The target is a DUF2442 domain-containing protein from Bacteroidota.

Target sequence: MNPRVSFVKYKPHHKLIVTFNNNEIKEFDLCKYLDYPVYEPLKDEAFCSKVTVKNGIVQWDDVIDIDPDIVYIESTPVLTHPFHV

Starting antibody Fv, each chain numbered sequentially: VH: EVQLVESGGGLVQPGGSLRLSCAASGFTSMFSTFNWVRQAPGKGLEWVGEIWTKIYSYTTHYAESVKGRFTISRDDSKNSLYLQMNSLKTEDTAVYYCARMIVLPGNNEDEPLGKDPWGQGTTVTVSS VL: DIVMTQTPLSLSVTPGQPASISCKSSQSVIDVIGANALNWVLQKPGQSPQRLIYEASNRDSGVPDRFSGSGSGTDFTLKISRVEAEDVGVYYCMQLLSPKTFGQGTKLEIK

In silico complex, binder last:
């Protein structure tokens, strides 16, 4: 069973920084999903930036969410700590 | 609620040692980068050092003024942060704060992190 | 180390008037994920520091909208549109890259 999301942070230009319950930190790119009808509201960055996690699932509301296995598999690792110089 | 509480301050002679503790409550500490910050009497804030999370191997960084003398550690099972201070100097006299300074981890409706807390501080006085 | 330079270091303001504090970094404070790693912190008299603004421009919960942060990269500004008596204290900018550094602080007083 893939790790589930513990925390999510919005990064400008439709990216998500995702912390998993195994402490991995990854970046998920929403751009390829914005052309699907269900995700069209996410084109508005103000709305998109209100992303949260509920029950290990990345979501914006009870309708718009992302499959947690997709989030884990398609995200790319953030190997350098954000504050590293 | 979300809290950090420092303890272990006191009076110590130059060249002495002291160990400060910071107890975290109201949040899961393993996702947080922790910091020690100090303020000498009548002076501004000075960053002392930090400790990162387990996934970053608990990496520490220190201000040049304390490097080699101070050591930061953490025990996530106890939600606790520590500052070991050795070879103390009079210029180390300050109020010491622990603080969580989060850019990450972000949002979670089931486990909100709240504001970045600062403790109330513990006073270290290095004097002969 | 990234040096943070605040101006002015002291500010005396008539209530209801605006205030502006500049913070300049010796090099970019853009973090690995592309955000401005810059906070504004207020220490009121006799209190612990508290965060006001994170990532240069985001107000913390409970911070009045008369406070605004702006800037990017190396040049940052904190503005208070109308200063109130409760705004008295020392304002610090702080960059969060390792090693972290504070500005010198700006003492705000009511005239």
């Amino acid at each position: 069973m893939n790790p589930r999301v513990s925390f999510v942070k919005y990064k400008p230009h439709h990216k998500l920084i995702v912390t998993f319950n195994n402490n991995e930190i990854k970046e998920f790119d929403l751009c390829k999903y914005l052309d699907y009808p269900v995700y069209e509201p996410l084109k508005d960055e103000a709305f998109c930036s209100k992303v949260t996690v509920k029950n290990g699932i990345v979501q914006w509301d009870d309708v718009i969410d992302i499959d947690p296995d997709i989030v884990y598999i398609e995200s790319t690792p953030v190997l350098t700590h954000p504050f590293h110089v | 609620e979300v809290q950090l509480v420092e303890s272990g301050g006191g009076l110590v002679q130059p060249g002495g040692s002291l160990r400060l503790s910071c107890a975290a409550s109201g949040f899961t500490s393993m996702f947080s980068t922790f910091n020690w910050v100090r303020q000498a009497p009548g002076k501004g804030l000075e960053w002392v050092g930090e400790i990162w999370t387990k996934i970053y191997s608990y990496t520490t960084h220190y201000a040049e003024s304390v490097k080699g003398r101070f050591t930061i550690s953490r025990d996530d099972s106890k939600n606790s942060l520590y500052l070991q201070m050795n070879s103390l100097k009079t210029e180390d006299t300050a109020v010491y704060y622990c603080a969580r300074m989060i850019v990450l981890p972000g949002n979670n409706e089931d486990e909100p992190l709240g504001k970045d807390p600062w403790g109330q501080g513990t006073t270290v006085t290095v004097s002969s | 180390d990234i040096v943070m330079t605040q101006t002015p270091l002291s500010l005396s303001v008539t209530p209801g008037q605006p205030a502006s504090i500049s913070c300049k970094s010796s090099q970019s404070v853009i973090d690995v994920i592309g955000a401005n790693a810059l906070n504004w912190v207020l220490q009121k008299p006799g209190q612990s520091p508290q965060r006001l603004i994170y990532e240069a421009s985001n107000r913390d919960s409970g911070v009045p909208d008369r406070f605004s942060g702006s800037g990017s990269g190396t040049d940052f500004t904190l503005k208070i549109s109308r200063v109130e008596a409760e705004d008295v204290g020392v304002y610090y900018c702080m960059q969060l890259l390792s090693p972290k550094t504070f500005g010198q602080g700006t003492k705000l007083e009511i005239k």

All structures and outcomes here are computed predictions, not measurements.

## Mutant 1

Q: Heavy-chain Asp110 hydrogen-bonds to the backbone of target Asn55, and light-chain Leu96 rests against target Phe83. How would D110Y/L96V change the interaction?

A: It is predicted to weaken it. No reliable pose emerges, and neither mutation can be blamed alone.

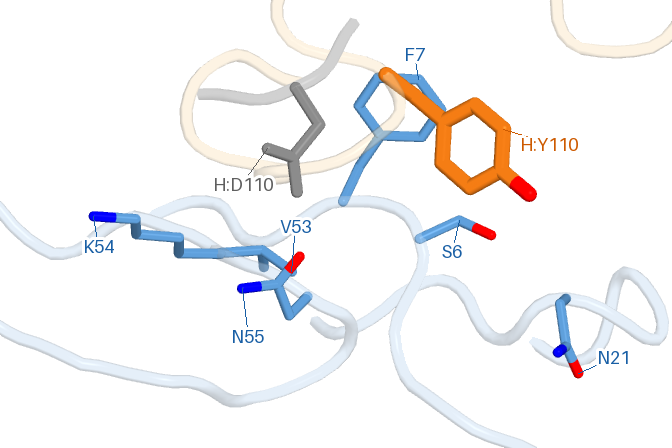
Heavy-chain D110Y overlaid on the earlier pose, old side chain gray and new orange, with target residues including Lys54 and Asn55 blue. Dashes in these pictures mark polar contacts in a single prediction; the text counts only contacts that most of the models share.

## Mutant 2

Q: Heavy-chain Ile55 touches target Asn23 and Glu24, while heavy-chain Glu109 hydrogen-bonds through its backbone to target Thr52 and Val53. Does I55A/E109V strengthen, weaken or preserve binding?

A: Preserves it, by this estimate. Ala55 keeps only Asn23, while Val109 retains the Val53 bond and touches target Thr52 and Lys54. Neither original side chain seems essential. The starting design stays.

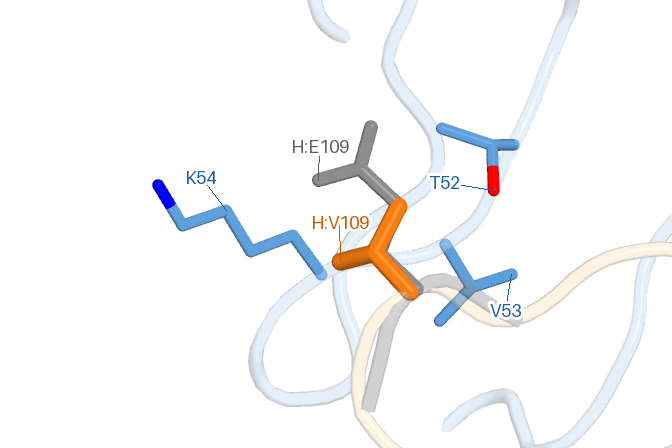
Heavy-chain E109V beside target Thr52, Val53 and Lys54.

## Mutant 3

Q: Light-chain Ala35 makes no lasting target contact. Does the A35D mutant retain less affinity than the best design so far?

A: No, it is predicted to hold more, and A35D is carried forward. Asp35 forms salt bridges with target Lys9 and Lys11, so complementing this positive patch probably explains the gain.

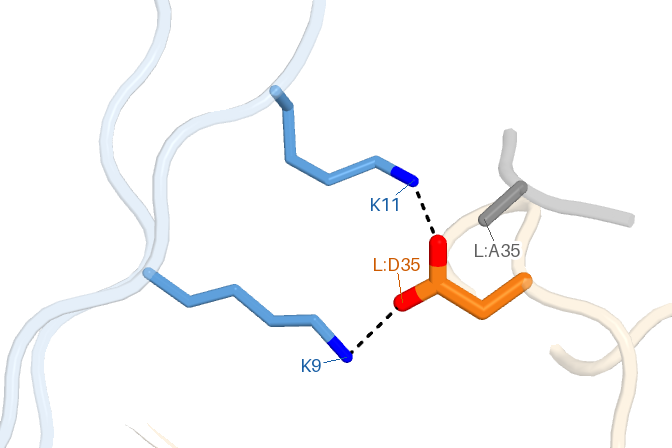
Light-chain A35D beside target Lys9 and Lys11.

## Mutant 4

Q: Heavy-chain Tyr56 lies against target Ile25 and His81. What is the net effect of Y56T?

A: A large net loss in predicted binding. The mutant cannot be placed reliably, but threonine is probably too small to replace the ring's broad contact surface.

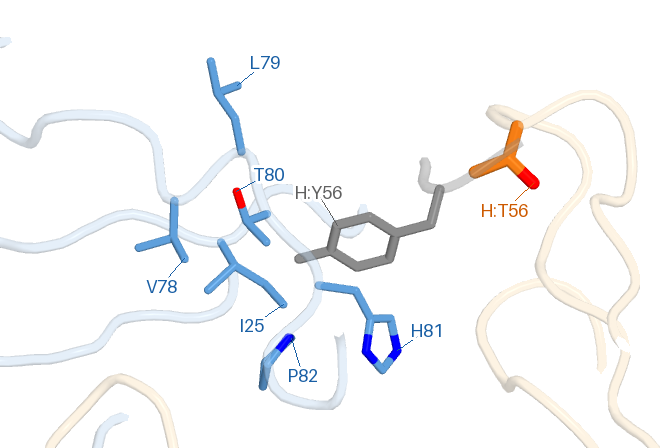
Heavy-chain Y56T overlaid on the earlier pose, near target Ile25 and His81.

## Mutant 5

Q: Heavy-chain Pro112 has no stable contact with the target. Would P112D hurt the binder's grip?

A: No, modelled binding holds steady. Asp112 also finds no partner, suggesting that added negative charge helps only where something can pair with it. The mutation is not kept.

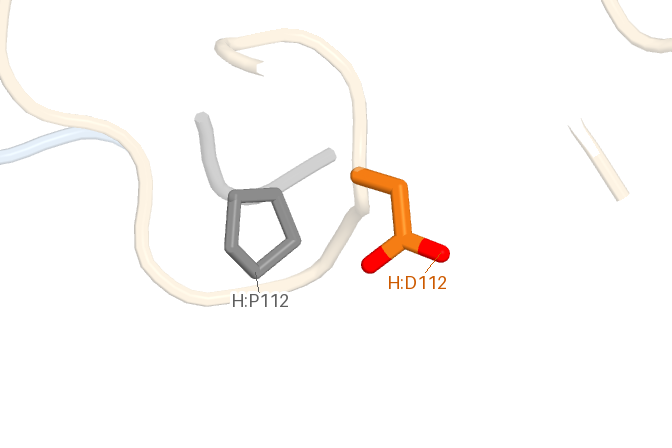
Heavy-chain P112D, with the old binder overlaid on the new pose and no target residue close enough to draw.

## Mutant 6

Q: Heavy-chain Glu109 touches target Thr52 and pairs backbones with target Val53. What is the verdict on E109V alone: tighter, looser or the same binding?

A: The same, as modelled, so Glu109 stays. Valine keeps both contacts and adds target Lys54. The tolerance probably arises because a backbone hydrogen bond needs no particular side chain.

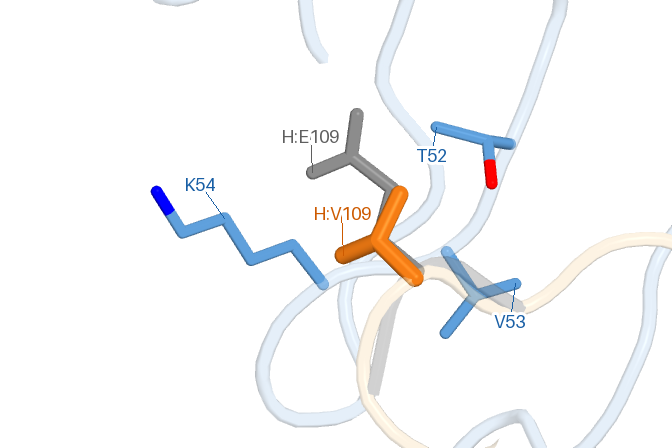
Heavy-chain E109V with target Thr52, Val53 and Lys54.

## Mutant 7

Q: Heavy-chain Asn108 hydrogen-bonds to the backbone of target Ser6 and touches target Phe7 and Val53. How would N108L change the interaction?

A: It is expected to weaken it. There is no dependable pose, but leucine is similar in size and lacks the amide, which points to the Ser6 bond.

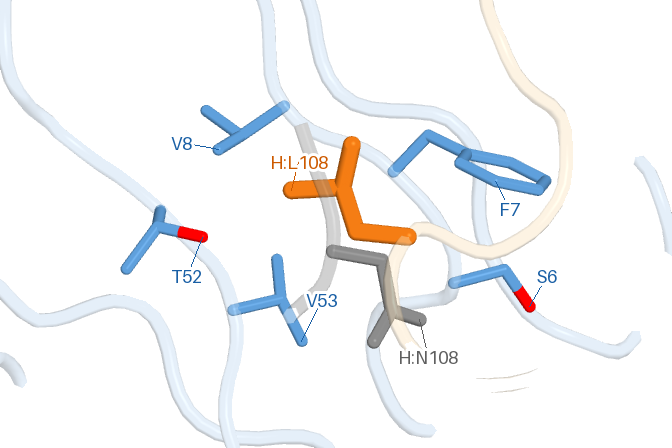
Heavy-chain N108L overlaid on the earlier pose, near target Ser6, Phe7 and Val53.

## Mutant 8

Q: Heavy-chain Pro105 only grazes target Lys9. Does P105I strengthen, weaken or preserve binding?

A: Preserves it, by this prediction. The Ile105 backbone hydrogen-bonds to Lys9, and heavy-chain Asp110 now touches target Lys54. These extra contacts bring no clear benefit, and Pro105 stays.

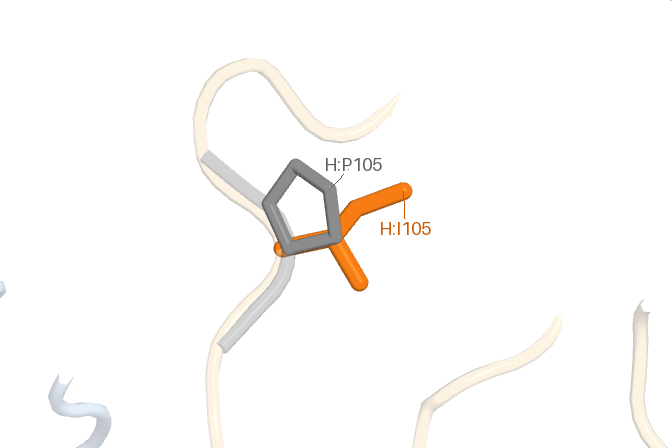
Heavy-chain P105I, with no target residue near enough to show.

## Mutant 9

Q: Heavy-chain Thr53 hydrogen-bonds to target Asn23, and heavy-chain Asp110 to the backbone of target Asn55. Does T53V/D110A retain less affinity than the best design so far?

A: Yes, it is predicted to retain far less, and no trustworthy pose results. Both side chains lose their hydrogen-bonding groups, so either or both could be responsible.

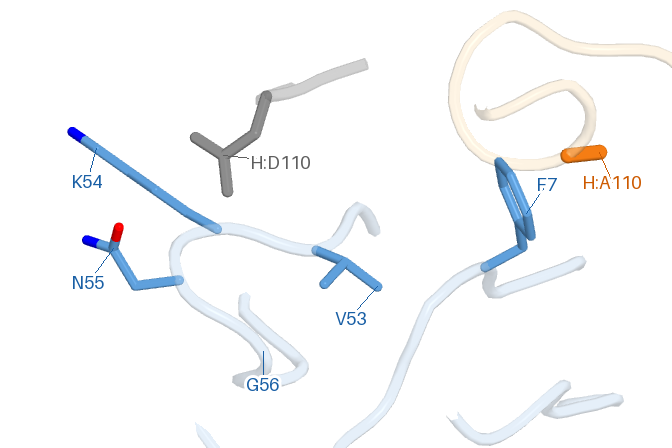
Heavy-chain D110A overlaid on the earlier pose, near target Lys54 and Asn55.

## Mutant 10

Q: Light-chain Leu96 sits against target Phe83. What is the net effect of L96D?

A: A net loss in computed binding. Asp96 hardly reaches Phe83, and heavy-chain contacts with target Asn23, Ile25 and Pro82 disappear. The aromatic ring likely prefers a longer hydrophobic partner, which would also fit the earlier mutant containing L96V.

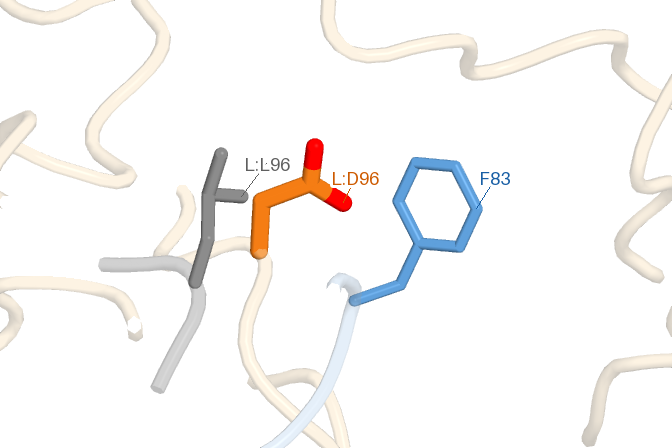
Light-chain L96D beside target Phe83.

## Mutant 11

Q: Heavy-chain Glu109 contacts target Thr52 and the backbone of target Val53. Would reversing its charge with E109K hurt the binder's grip?

A: No, predicted binding holds steady, and Glu109 remains. Lysine keeps both contacts and adds a backbone hydrogen bond to Thr52. With acidic, basic and hydrophobic residues faring alike, the backbone seems to do the work.

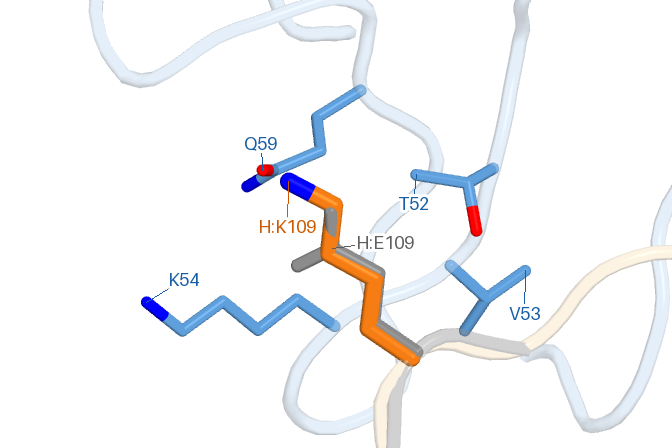
Heavy-chain E109K near target Thr52, Val53, Lys54 and Gln59.

## Mutant 12

Q: Heavy-chain Asn108 bonds to the backbone of target Ser6, beside target Phe7 and Val53. Is binding with N108I tighter, looser or the same?

A: Far looser, by prediction, with no reliable pose. Like leucine, isoleucine cannot make the side-chain hydrogen bond, and its branching near the backbone may also strain the loop.

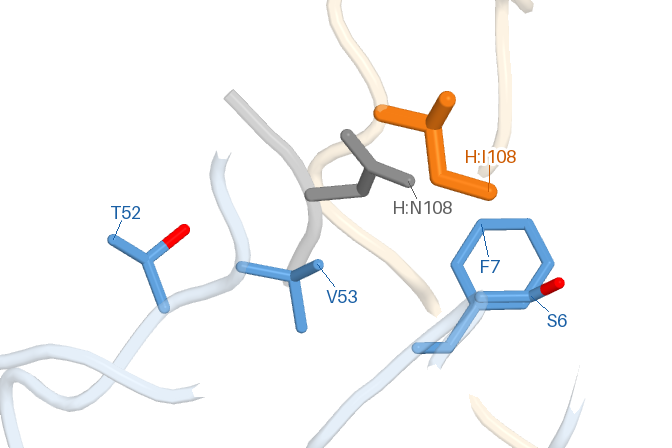
Heavy-chain N108I overlaid on the earlier pose, near target Ser6, Phe7 and Val53.

## Mutant 13

Q: Heavy-chain Leu104 nestles against target Ile25 and Pro82. How would L104I change the interaction?

A: It is predicted to strengthen it, and L104I joins light-chain A35D in the best design so far. Ile104 keeps both contacts and adds target Lys9 and Ile17. The two residues are isomers, so a better-fitting shape is the likely reason.

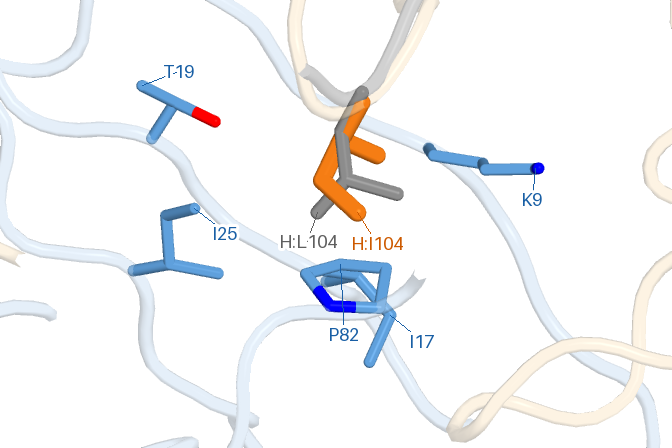
Heavy-chain L104I among target Lys9, Ile17, Ile25 and Pro82.

## Mutant 14

Q: Heavy-chain Glu111 just brushes target Phe7. Does E111D strengthen, weaken or preserve binding?

A: Weakens it, by this estimate. Asp111 makes fuller contact with Phe7, while heavy-chain Phe31 loses target Thr19 and other contacts appear. These shifts do not clearly explain the loss.

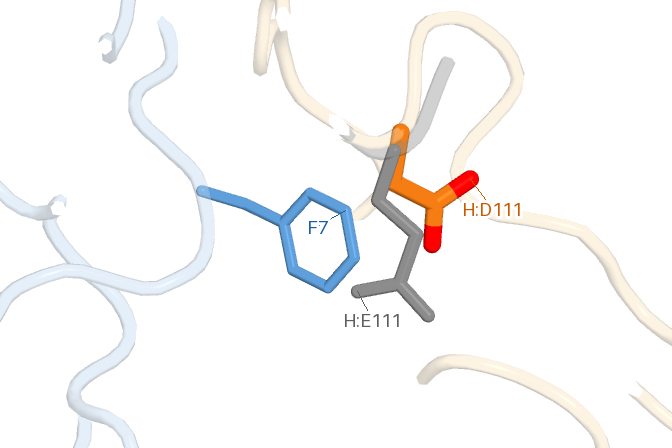
Heavy-chain E111D beside target Phe7.

## Mutant 15

Q: Heavy-chain Phe31 touches target Ser6, Phe7, Thr19, Asn21 and Asn23, whereas heavy-chain Gly114 has no consistent contact. Does F31I/G114K retain less affinity than the best design so far?

A: No, it is predicted to hold far more, and both mutations are carried forward. Ile31 touches only Asn21, and Lys114 now lies against Phe7. Heavy-chain Trp52, Thr53 and Ile55 gain contacts with target Pro82, Asn23 and Glu24 respectively, while some others are lost. The binder may settle into a better fit, but neither mutation can be credited alone.

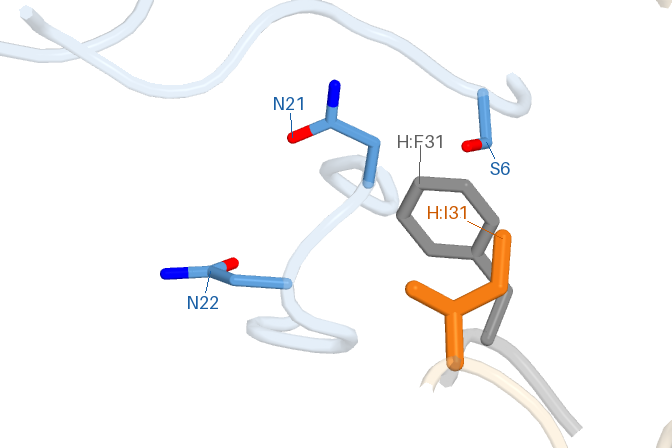
Heavy-chain F31I, with the old binder overlaid on the new pose, near target Ser6, Asn21 and Asn22.

## Mutant 16

Q: Heavy-chain Tyr56 now hydrogen-bonds to the backbone of target Asn23 and touches target Thr80, while heavy-chain Lys114 meets target Phe7. What is the net effect of Y56I/K114W?

A: A large net loss in predicted binding. Ile56 keeps Thr80 but loses the hydrogen bond, and Trp114 scarcely reaches Phe7. Losing tyrosine is a plausible cause, given Y56T, though K114W may contribute.

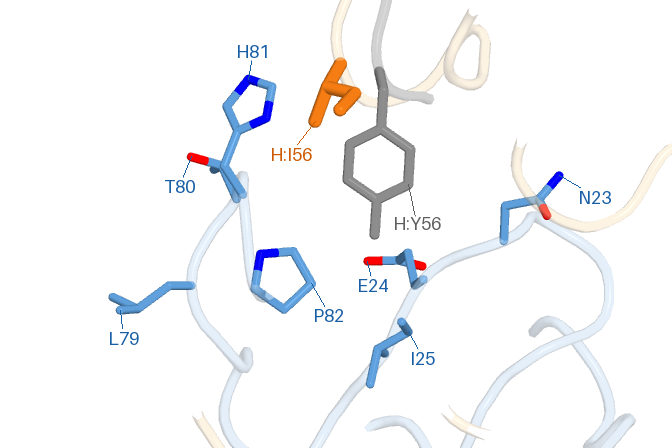
Heavy-chain Y56I near target Asn23, Ile25 and Thr80.

## What the predictions favor

The best design overall combines light-chain A35D with heavy-chain F31I/L104I/G114K and is predicted to bind far better than the start.

Final sequence: VH: EVQLVESGGGLVQPGGSLRLSCAASGFTSMISTFNWVRQAPGKGLEWVGEIWTKIYSYTTHYAESVKGRFTISRDDSKNSLYLQMNSLKTEDTAVYYCARMIVIPGNNEDEPLKKDPWGQGTTVTVSS VL: DIVMTQTPLSLSVTPGQPASISCKSSQSVIDVIGDNALNWVLQKPGQSPQRLIYEASNRDSGVPDRFSGSGSGTDFTLKISRVEAEDVGVYYCMQLLSPKTFGQGTKLEIK

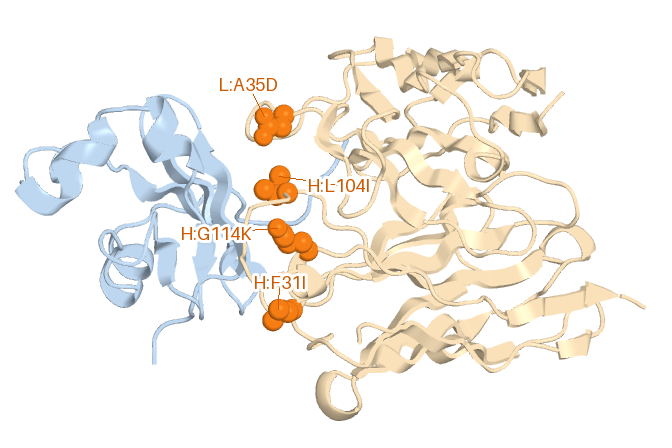
The final complex, target pale blue and binder pale orange, with side chains that differ from the start as orange spheres.

On the light chain, the predictions favor acidic residues facing the target's lysines: Asp35 pairs with Lys9 and Lys11, and Glu55 with Lys9. They also prefer leucine to aspartate at 96, although its contact with target Phe83 is not evident in the final model.

On the heavy chain, they favor isoleucine at 104 against target Ile25, tyrosine at 56, asparagine at 108 for the backbone of target Ser6, and Ile31 together with Lys114. Heavy-chain Asn107 and Glu109 pair backbones with target strand residues Val8 and Val53. Heavy-chain positions 55, 105, 109 and 112 tolerate the replacements tried.

The heavy-chain changes to avoid are aliphatic residues at 108, smaller nonaromatic ones at 56, and shortening Glu111 to aspartate. Keeping heavy-chain Thr53 and Asp110 also looks prudent, though that evidence comes only from double mutants.